Mutating a nanobody against a DUF2188 family protein

The nanobody covered one face of a helix, the short loop following it and the edge of a second helix, a surface that mixes hydrophobic side chains with charges of both signs. The target was a DUF2188 family protein from a Chitinophaga species, possibly just one domain of that protein. All structures and outcomes described here were predicted by a model, and none was measured.

Target sequence: MPWYNGDYPPSYKNKPVKVRNKAVEIANALLAEGMPEGVAIATGLKRARETFSNKNANKSRKKPLSTKRSRAKSDDEDSHV

Starting nanobody: QVQLVESGGGLVQAGGSLRLSCGASGTISDFDAMGWYRQASGKQRELVASIFINGATVYADSVKGRFTISRDNAKNTVYLQMNSLKPEDTAVYYCKALDTGGLRAKSYWGQGTQVTVSS

Structure prediction before any mutation:
């Protein structure tokens, strides 16, 4: 059963709005392709989270310069004993 | 823009087999589903089979046990193996791909390939 007008499956209730909206869009599209509802709901959420998780992975290159931490003489990246 | 190109259609005797291929020009990792639809003369287009990115498949009841959908992610290609063909399988077969990775979900359609099953 597709969700419109801000509606969503109960399992999406506590998800960030961006993730929830994308998950609903994906789930509706999968339902149209014949996917059973429960699987479409789960897959929509997984795919939506992967979309934003990939962006988080790109942002990991912007972390503070912790890769040069000194550690006891055992680490050229300077953080391992 | 994604382009879908079907091949493998043609004329076949009842009881015979045919394999349809659908190649995609875009990146297959963007397709959450690929599938086959068919439209017989004077009828509505209907789903024949879908394959989803997680490997799950669905089939129309009229083709279960006779048709098999498969996907080669490395080639961005989906296949429909059609066995035990019947005159009622005569239709134009369309490939469809679903991409949900962009701002809005998008569907792409091929041009269609004719399958004709003679008795």
């Amino acid at each position: 059963m597709p969700w419109y007008n801000g509606d969503y499956p109960p399992s999406y209730k506590n998800k960030p709005v961006k993730v929830r909206n994308k998950a609903v869009e994906i789930a509706n599209a999968l339902l149209a392709e014949g996917m059973p509802e429960g699987v479409a709901i789960a897959t929509g959420l997984k795919r939506a989270r992967e979309t934003f998780s990939n962006k988080n992975a790109n942002k990991s290159r912007k972390k503070p310069l912790s890769t040069k931490r000194s550690r006891a003489k055992s680490d050229d990246e300077d953080s391992h004993v | 823009q994604v382009q879908l190109v079907e091949s493998g259609g043609g004329l076949v005797q009842a009881g015979g087999s045919l394999r349809l291929s659908c190649g995609a020009s875009g990146t297959i990792s963007d397709f959450d589903a690929m599938g086959w639809y068919r439209q017989a003369s004077g009828k509505q287009r209907e789903l024949v089979a879908s394959i989803f990115i997680n490997g799950a498949t669905v089939y129309a009841d009229s083709v279960k046990g006779r048709f098999t959908i498969s996907r080669d992610n490395a080639k961005n290609t989906v296949y429909l193996q059609m066995n035990s063909l019947k005159p009622e399988d005569t239709a134009v077969y369309y490939c469809k791909a679903l991409d949900t990775g962009g701002l809005r979900a998008k569907s792409y359609w091929g041009q269609g390939t004719q399958v004709t099953v003679s008795s």

Numbering is sequential along each chain rather than by an antibody scheme, and residues belong to the nanobody unless marked as the target's. At the start, CDR3 lay along target K22, E25, I26 and A29, while CDR2 covered target L30, G34 and M35. Y37, S50 and K96 made polar contacts with target E33, and D32 paired with target R47. Each variant was made from the best design so far and compared with it.

1. D32K/T100N/G101Y changed CDR1 and CDR3 together. D32 had formed a salt bridge with target R47, T100 had a backbone hydrogen bond to target K22 and rested on target I26, and G101 only grazed that lysine. Predicted binding was greatly reduced, and the starting design stayed. No reliable pose emerged. Placing a lysine where an aspartate had faced an arginine is a plausible cause, but the three mutations could not be separated.

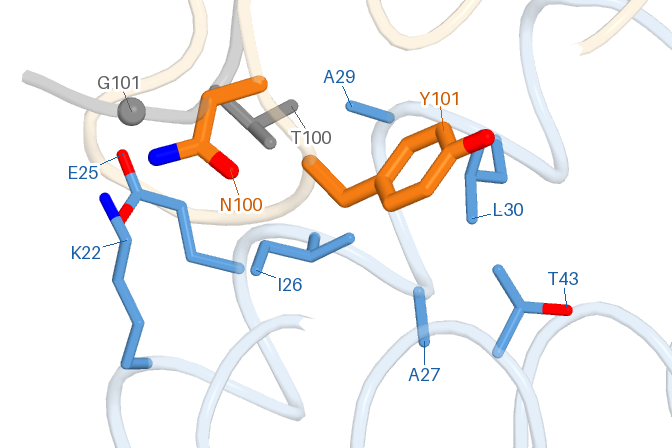
G101Y and T100N near target K22, E25, I26, A29 and L30, with old side chains in gray, new ones in orange and target residues in blue. Here and below, any dashes link polar atoms that lie close in one sampled model; the text counts only contacts that most of the models share.

2. S29F put an aromatic ring at a CDR1 position that had no consistent contact with the target. Predicted binding was essentially unchanged, so the serine remained. The pose shifted and F29 lay against target K62, away from the main site, without evident benefit.

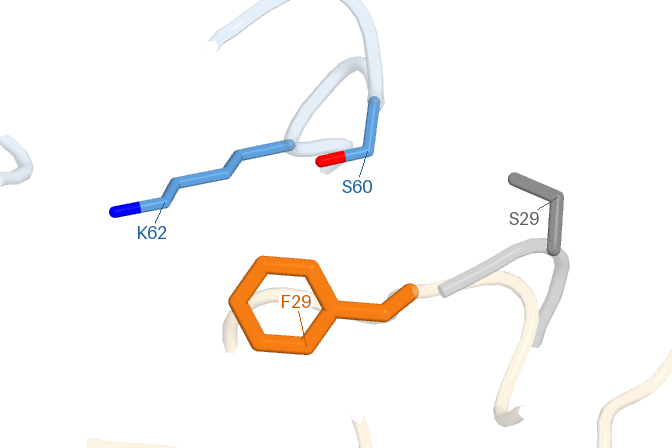
S29F with target S60 and K62.

3. A33S added a hydroxyl to a CDR1 alanine that had rested against target E33. The mutation was computed to be about neutral and was not kept. The serine only brushed the glutamate, suggesting that the alanine's packing contributed little.

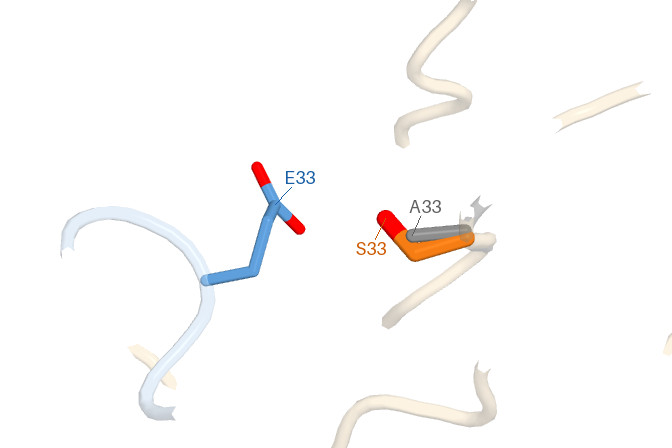
A33S beside target E33.

4. I53R replaced a CDR2 isoleucine that had scarcely reached target R47. It was expected to enhance affinity greatly, and this variant became the best design so far. The new arginine sat close to target R47, like charge beside like charge. Guanidinium groups can stack, and removing an exposed hydrophobic side chain might help, but the contacts did not explain the gain.

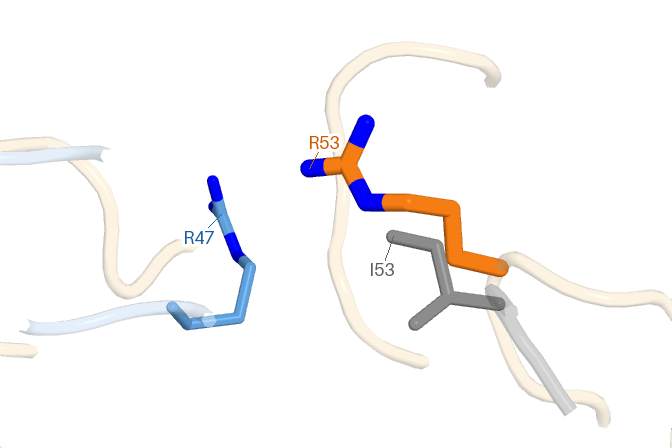
I53R beside target R47.

5. G101D introduced an acid into CDR3, where the glycine now lay at the fringe of target R47 and T51. Predicted binding hardly moved, and G101 was retained. D101 did form a salt bridge with target R47. An exposed ion pair may recover little more than the cost of displacing water from its charges.

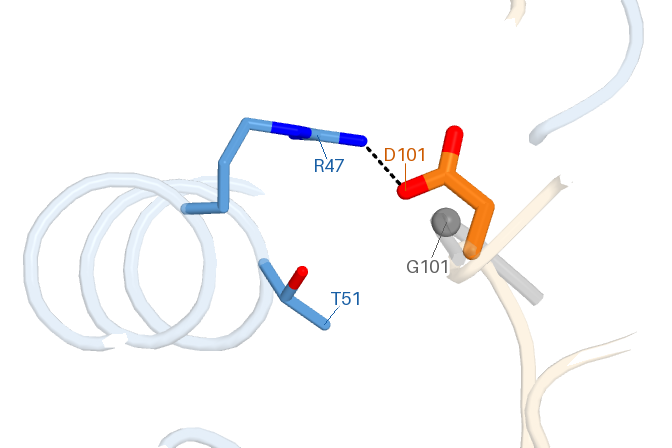
G101D with target R47 and T51.

6. F52S removed the CDR2 ring that had covered target L30, E33 and M35. The change was computed to be strongly unfavorable and was dropped. Of those three residues, the serine reached only target M35. A33 lost its packing on target E33, and S50 lost its hydrogen bond to that residue's backbone. New contacts from R53 to target R47 and from A56 to target V39 did not compensate. The ring probably both buried hydrophobic surface and held its neighbors in place.

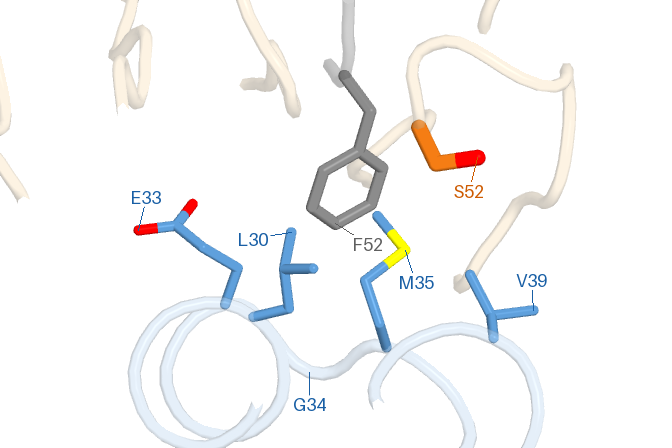
F52S with target L30, E33, G34, M35 and V39.

7. F52L/K96M/G102S altered three contact residues. F52 had lain over target L30, E33 and M35, K96 in CDR3 had packed and formed a salt bridge with target E33, and G102 had a backbone hydrogen bond to target K22. The combination was expected to reduce affinity sharply, and it was discarded. The complex could not be modelled with confidence. Removing both the ring and the countercharge around target E33 seems a likely cause, though no single mutation could be blamed.

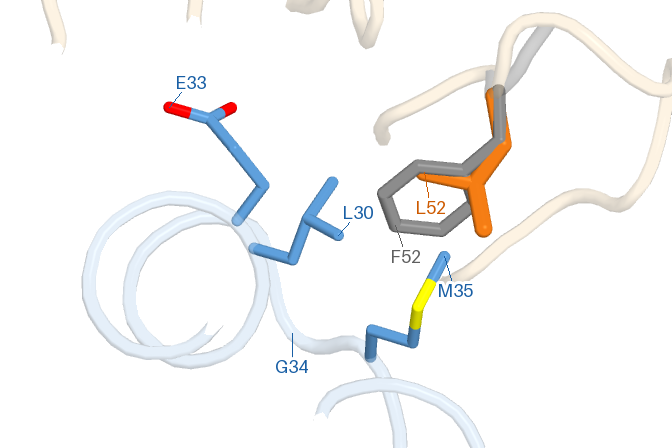
F52L with target L30, E33, G34 and M35.

8. R53S shortened the CDR2 arginine that sat near target R47. Predicted binding was reduced, so the arginine stayed. The serine made no lasting contact with the target. Simply being polar therefore seemed insufficient here, and the length or guanidinium group of arginine probably mattered.

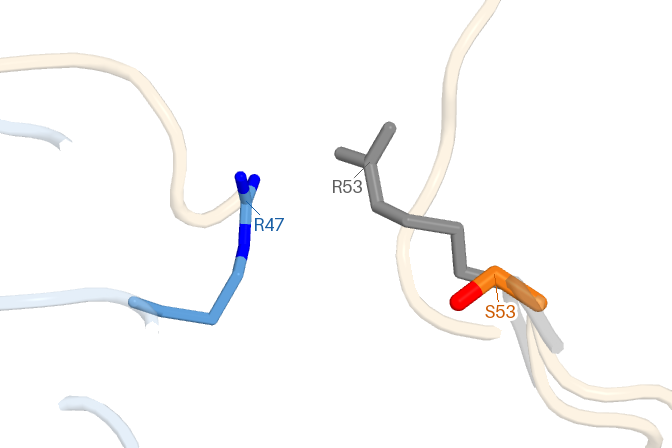
R53S beside target R47.

9. S50R enlarged a CDR2 serine that had hydrogen-bonded to the backbone of target E33. This was computed to be very unfavorable, and S50 was kept. The arginine preserved that bond and added both packing and a salt bridge with the glutamate. However, A33 and Y37 lost their contacts with target E33, and F52 came off target L30. The long side chain probably crowded a site that was already well arranged.

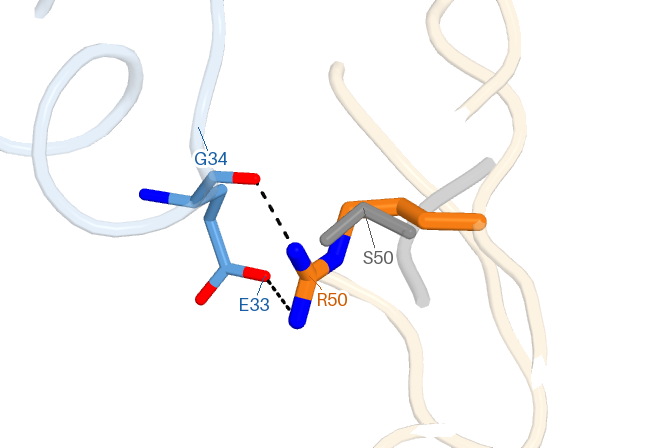
S50R with target E33 and G34.

10. M34T/V58T/A105F changed one position in each CDR. M34 had no regular target contact, V58 rested on target G34, and A105 both packed against target E25 and made a backbone hydrogen bond to it. Together they were expected to reduce affinity, and none was carried forward. T58 added a hydrogen bond to the backbone of target G34, while F105 spread over target E25, I26 and A29 but lost the backbone bond. The ring may have been too bulky, or T34 may have disturbed the nanobody's core, where this position usually points. The variant could not distinguish these possibilities.

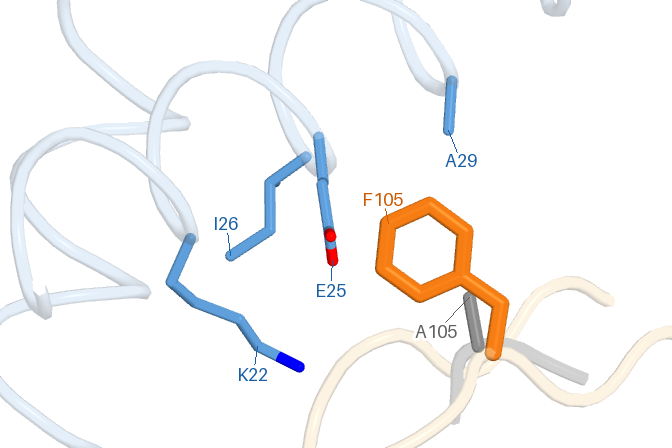
A105F with target K22, E25, I26 and A29.

11. G101S gave a small polar side chain to the CDR3 glycine that skirted target R47 and T51. Predicted binding was about the same, and the glycine remained. The serine made only glancing contacts with target K22, R47 and T51. As with aspartate, the position seemed to tolerate a small side chain without profiting from it.

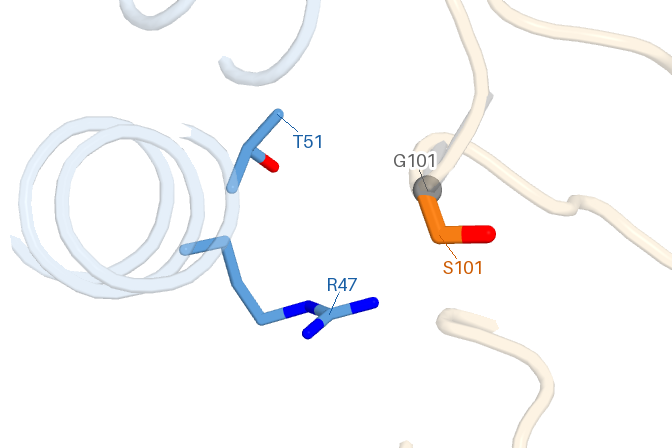
G101S with target R47 and T51.

12. A105I changed only the CDR3 alanine that had packed on target E25 and bonded to it through the backbone. Predicted binding was improved, making this the best design so far. Isoleucine extended across target E25, I26 and A29. The backbone bond was lost, as were the T100 bond to target K22 and the F52 contact with target L30. A branched aliphatic side chain apparently fitted this helical patch well enough to outweigh those losses.

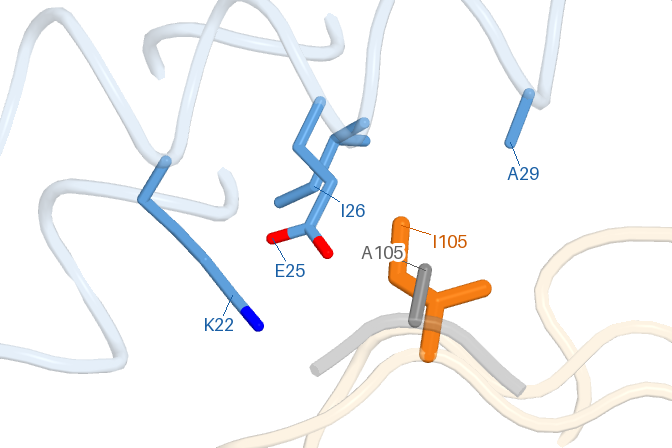
A105I with target K22, E25, I26 and A29.

13. N54S/T100V/R104S combined one CDR2 and two CDR3 mutations. N54 had no persistent contact, T100 now rested on target I26 and hydrogen-bonded to target R47, and R104 just reached target K22. The set was computed to be favorable, and all three entered the best design so far. V100 packed against both target I26 and R47, S54 stayed clear of the target, and S104 still only grazed target K22. Better hydrophobic packing at 100 or less positive charge near the lysine could account for the gain, but neither was tested alone.

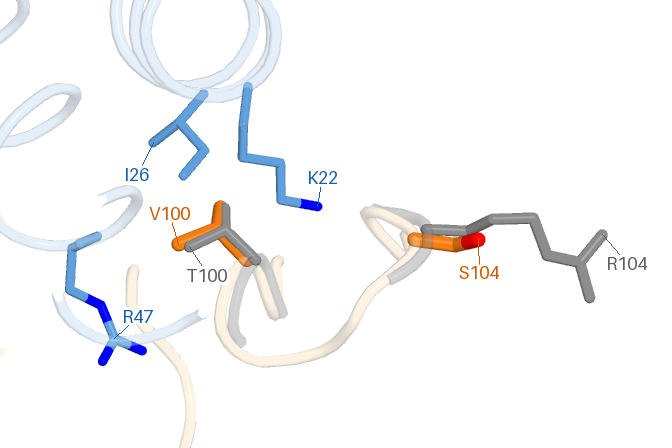
T100V and R104S with target K22, I26 and R47.

14. I105A restored alanine where isoleucine had covered target E25, I26 and A29. The reversion was expected to reduce affinity, so I105 stayed. The backbone bond to target E25 returned, V100 gained one to target K22, and F52 again met target L30. Packing on target I26 and A29 was lost at 105, along with the contacts of framework L47 with target E33 and of V100 with target R47. In a second background, then, hydrophobic coverage appeared to be worth more than the backbone bonds.

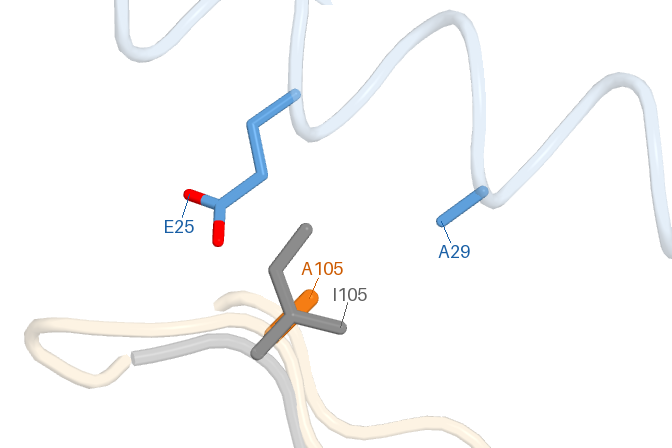
I105A with target E25 and A29.

15. A56L enlarged a CDR2 alanine with no stable target contact. Predicted binding showed no real change, and the mutation was left out. The leucine skimmed target M35 and P36, and F52 regained target L30. These additions were probably too peripheral to matter.

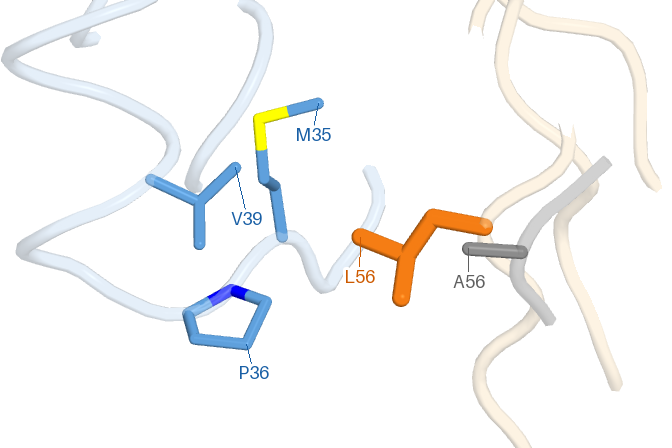
A56L with target M35, P36 and V39.

16. G55D placed a charge on a CDR2 glycine that had not engaged the target. It was computed to be roughly neutral and was not adopted. The aspartate found no partner on the target either, presumably remaining in solvent.

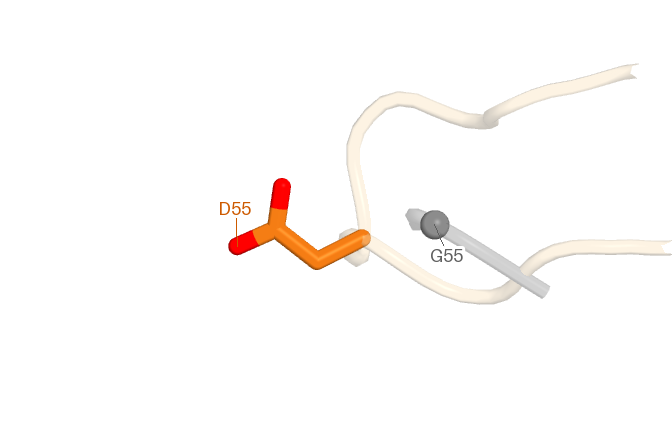
G55D, with no target residue near enough to be drawn.

17. V58I/G102S/S107T made three small enlargements. V58 had rested on target G34, G102 had its backbone bond to target K22, and S107 in CDR3 had no consistent contact. Predicted binding was reduced, and the best design so far stood. I58 and S102 kept the same contacts and T107 made none, so the interface offered no explanation. Losing glycine at 102 might have strained the loop.

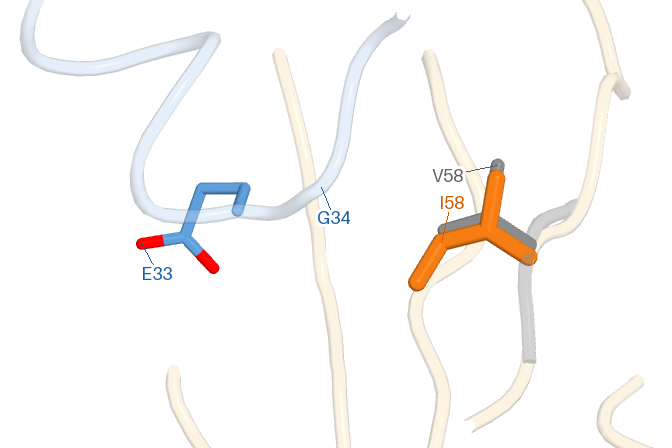
V58I with target E33 and G34.

18. V58I alone added one carbon to the CDR2 valine lying on target G34. It was expected to leave affinity about where it was, and the valine was retained. Isoleucine made the same contact. This suggested that the loss in the previous variant came from G102S, S107T or the combination.

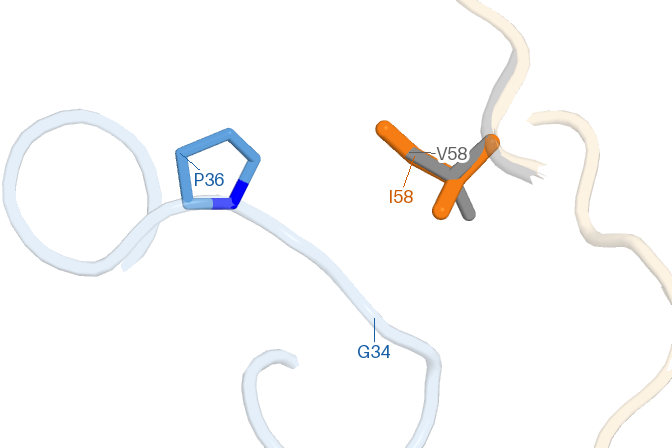
V58I with target G34 and P36.

The best design overall came from variant 13 and carried I53R/N54S/T100V/R104S/A105I. Its interface was modelled with confidence, and its predicted binding was greatly improved over the start.

Final nanobody: QVQLVESGGGLVQAGGSLRLSCGASGTISDFDAMGWYRQASGKQRELVASIFRSGATVYADSVKGRFTISRDNAKNTVYLQMNSLKPEDTAVYYCKALDVGGLSIKSYWGQGTQVTVSS

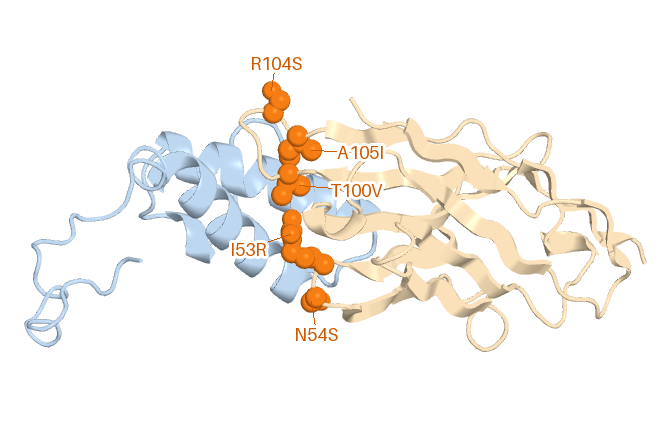
The final complex, with the target in pale blue, the nanobody in pale orange and side chains that differ from the start as orange spheres.

The predictions favored a binder built around target E33, with a lysine at 96 to pair with it, Y37 to hydrogen-bond to it, a small serine at 50 to meet its backbone and an aromatic ring at 52 spanning it and target M35. Along the first helix they favored aliphatic packing, with isoleucine at 105 over target E25, I26 and A29, accompanied by L98 and V100, while the backbone at 102 and 103 bonded to target K22. Near target R47, the best design kept the D32 salt bridge, and arginine at 53 outperformed isoleucine and serine despite its like charge. Either valine or isoleucine suited position 58 over target G34.

The clearest things to avoid were shrinking F52 to serine, crowding position 50 with arginine and trimming back R53 or I105. Removing the charges at 32 and 96 or the glycine at 102 also looked risky, although those were only tested in combinations. Extra bulk or charge at the rim, at 29, 55 and 56, brought no predicted gain, and neither did an added salt bridge at 101.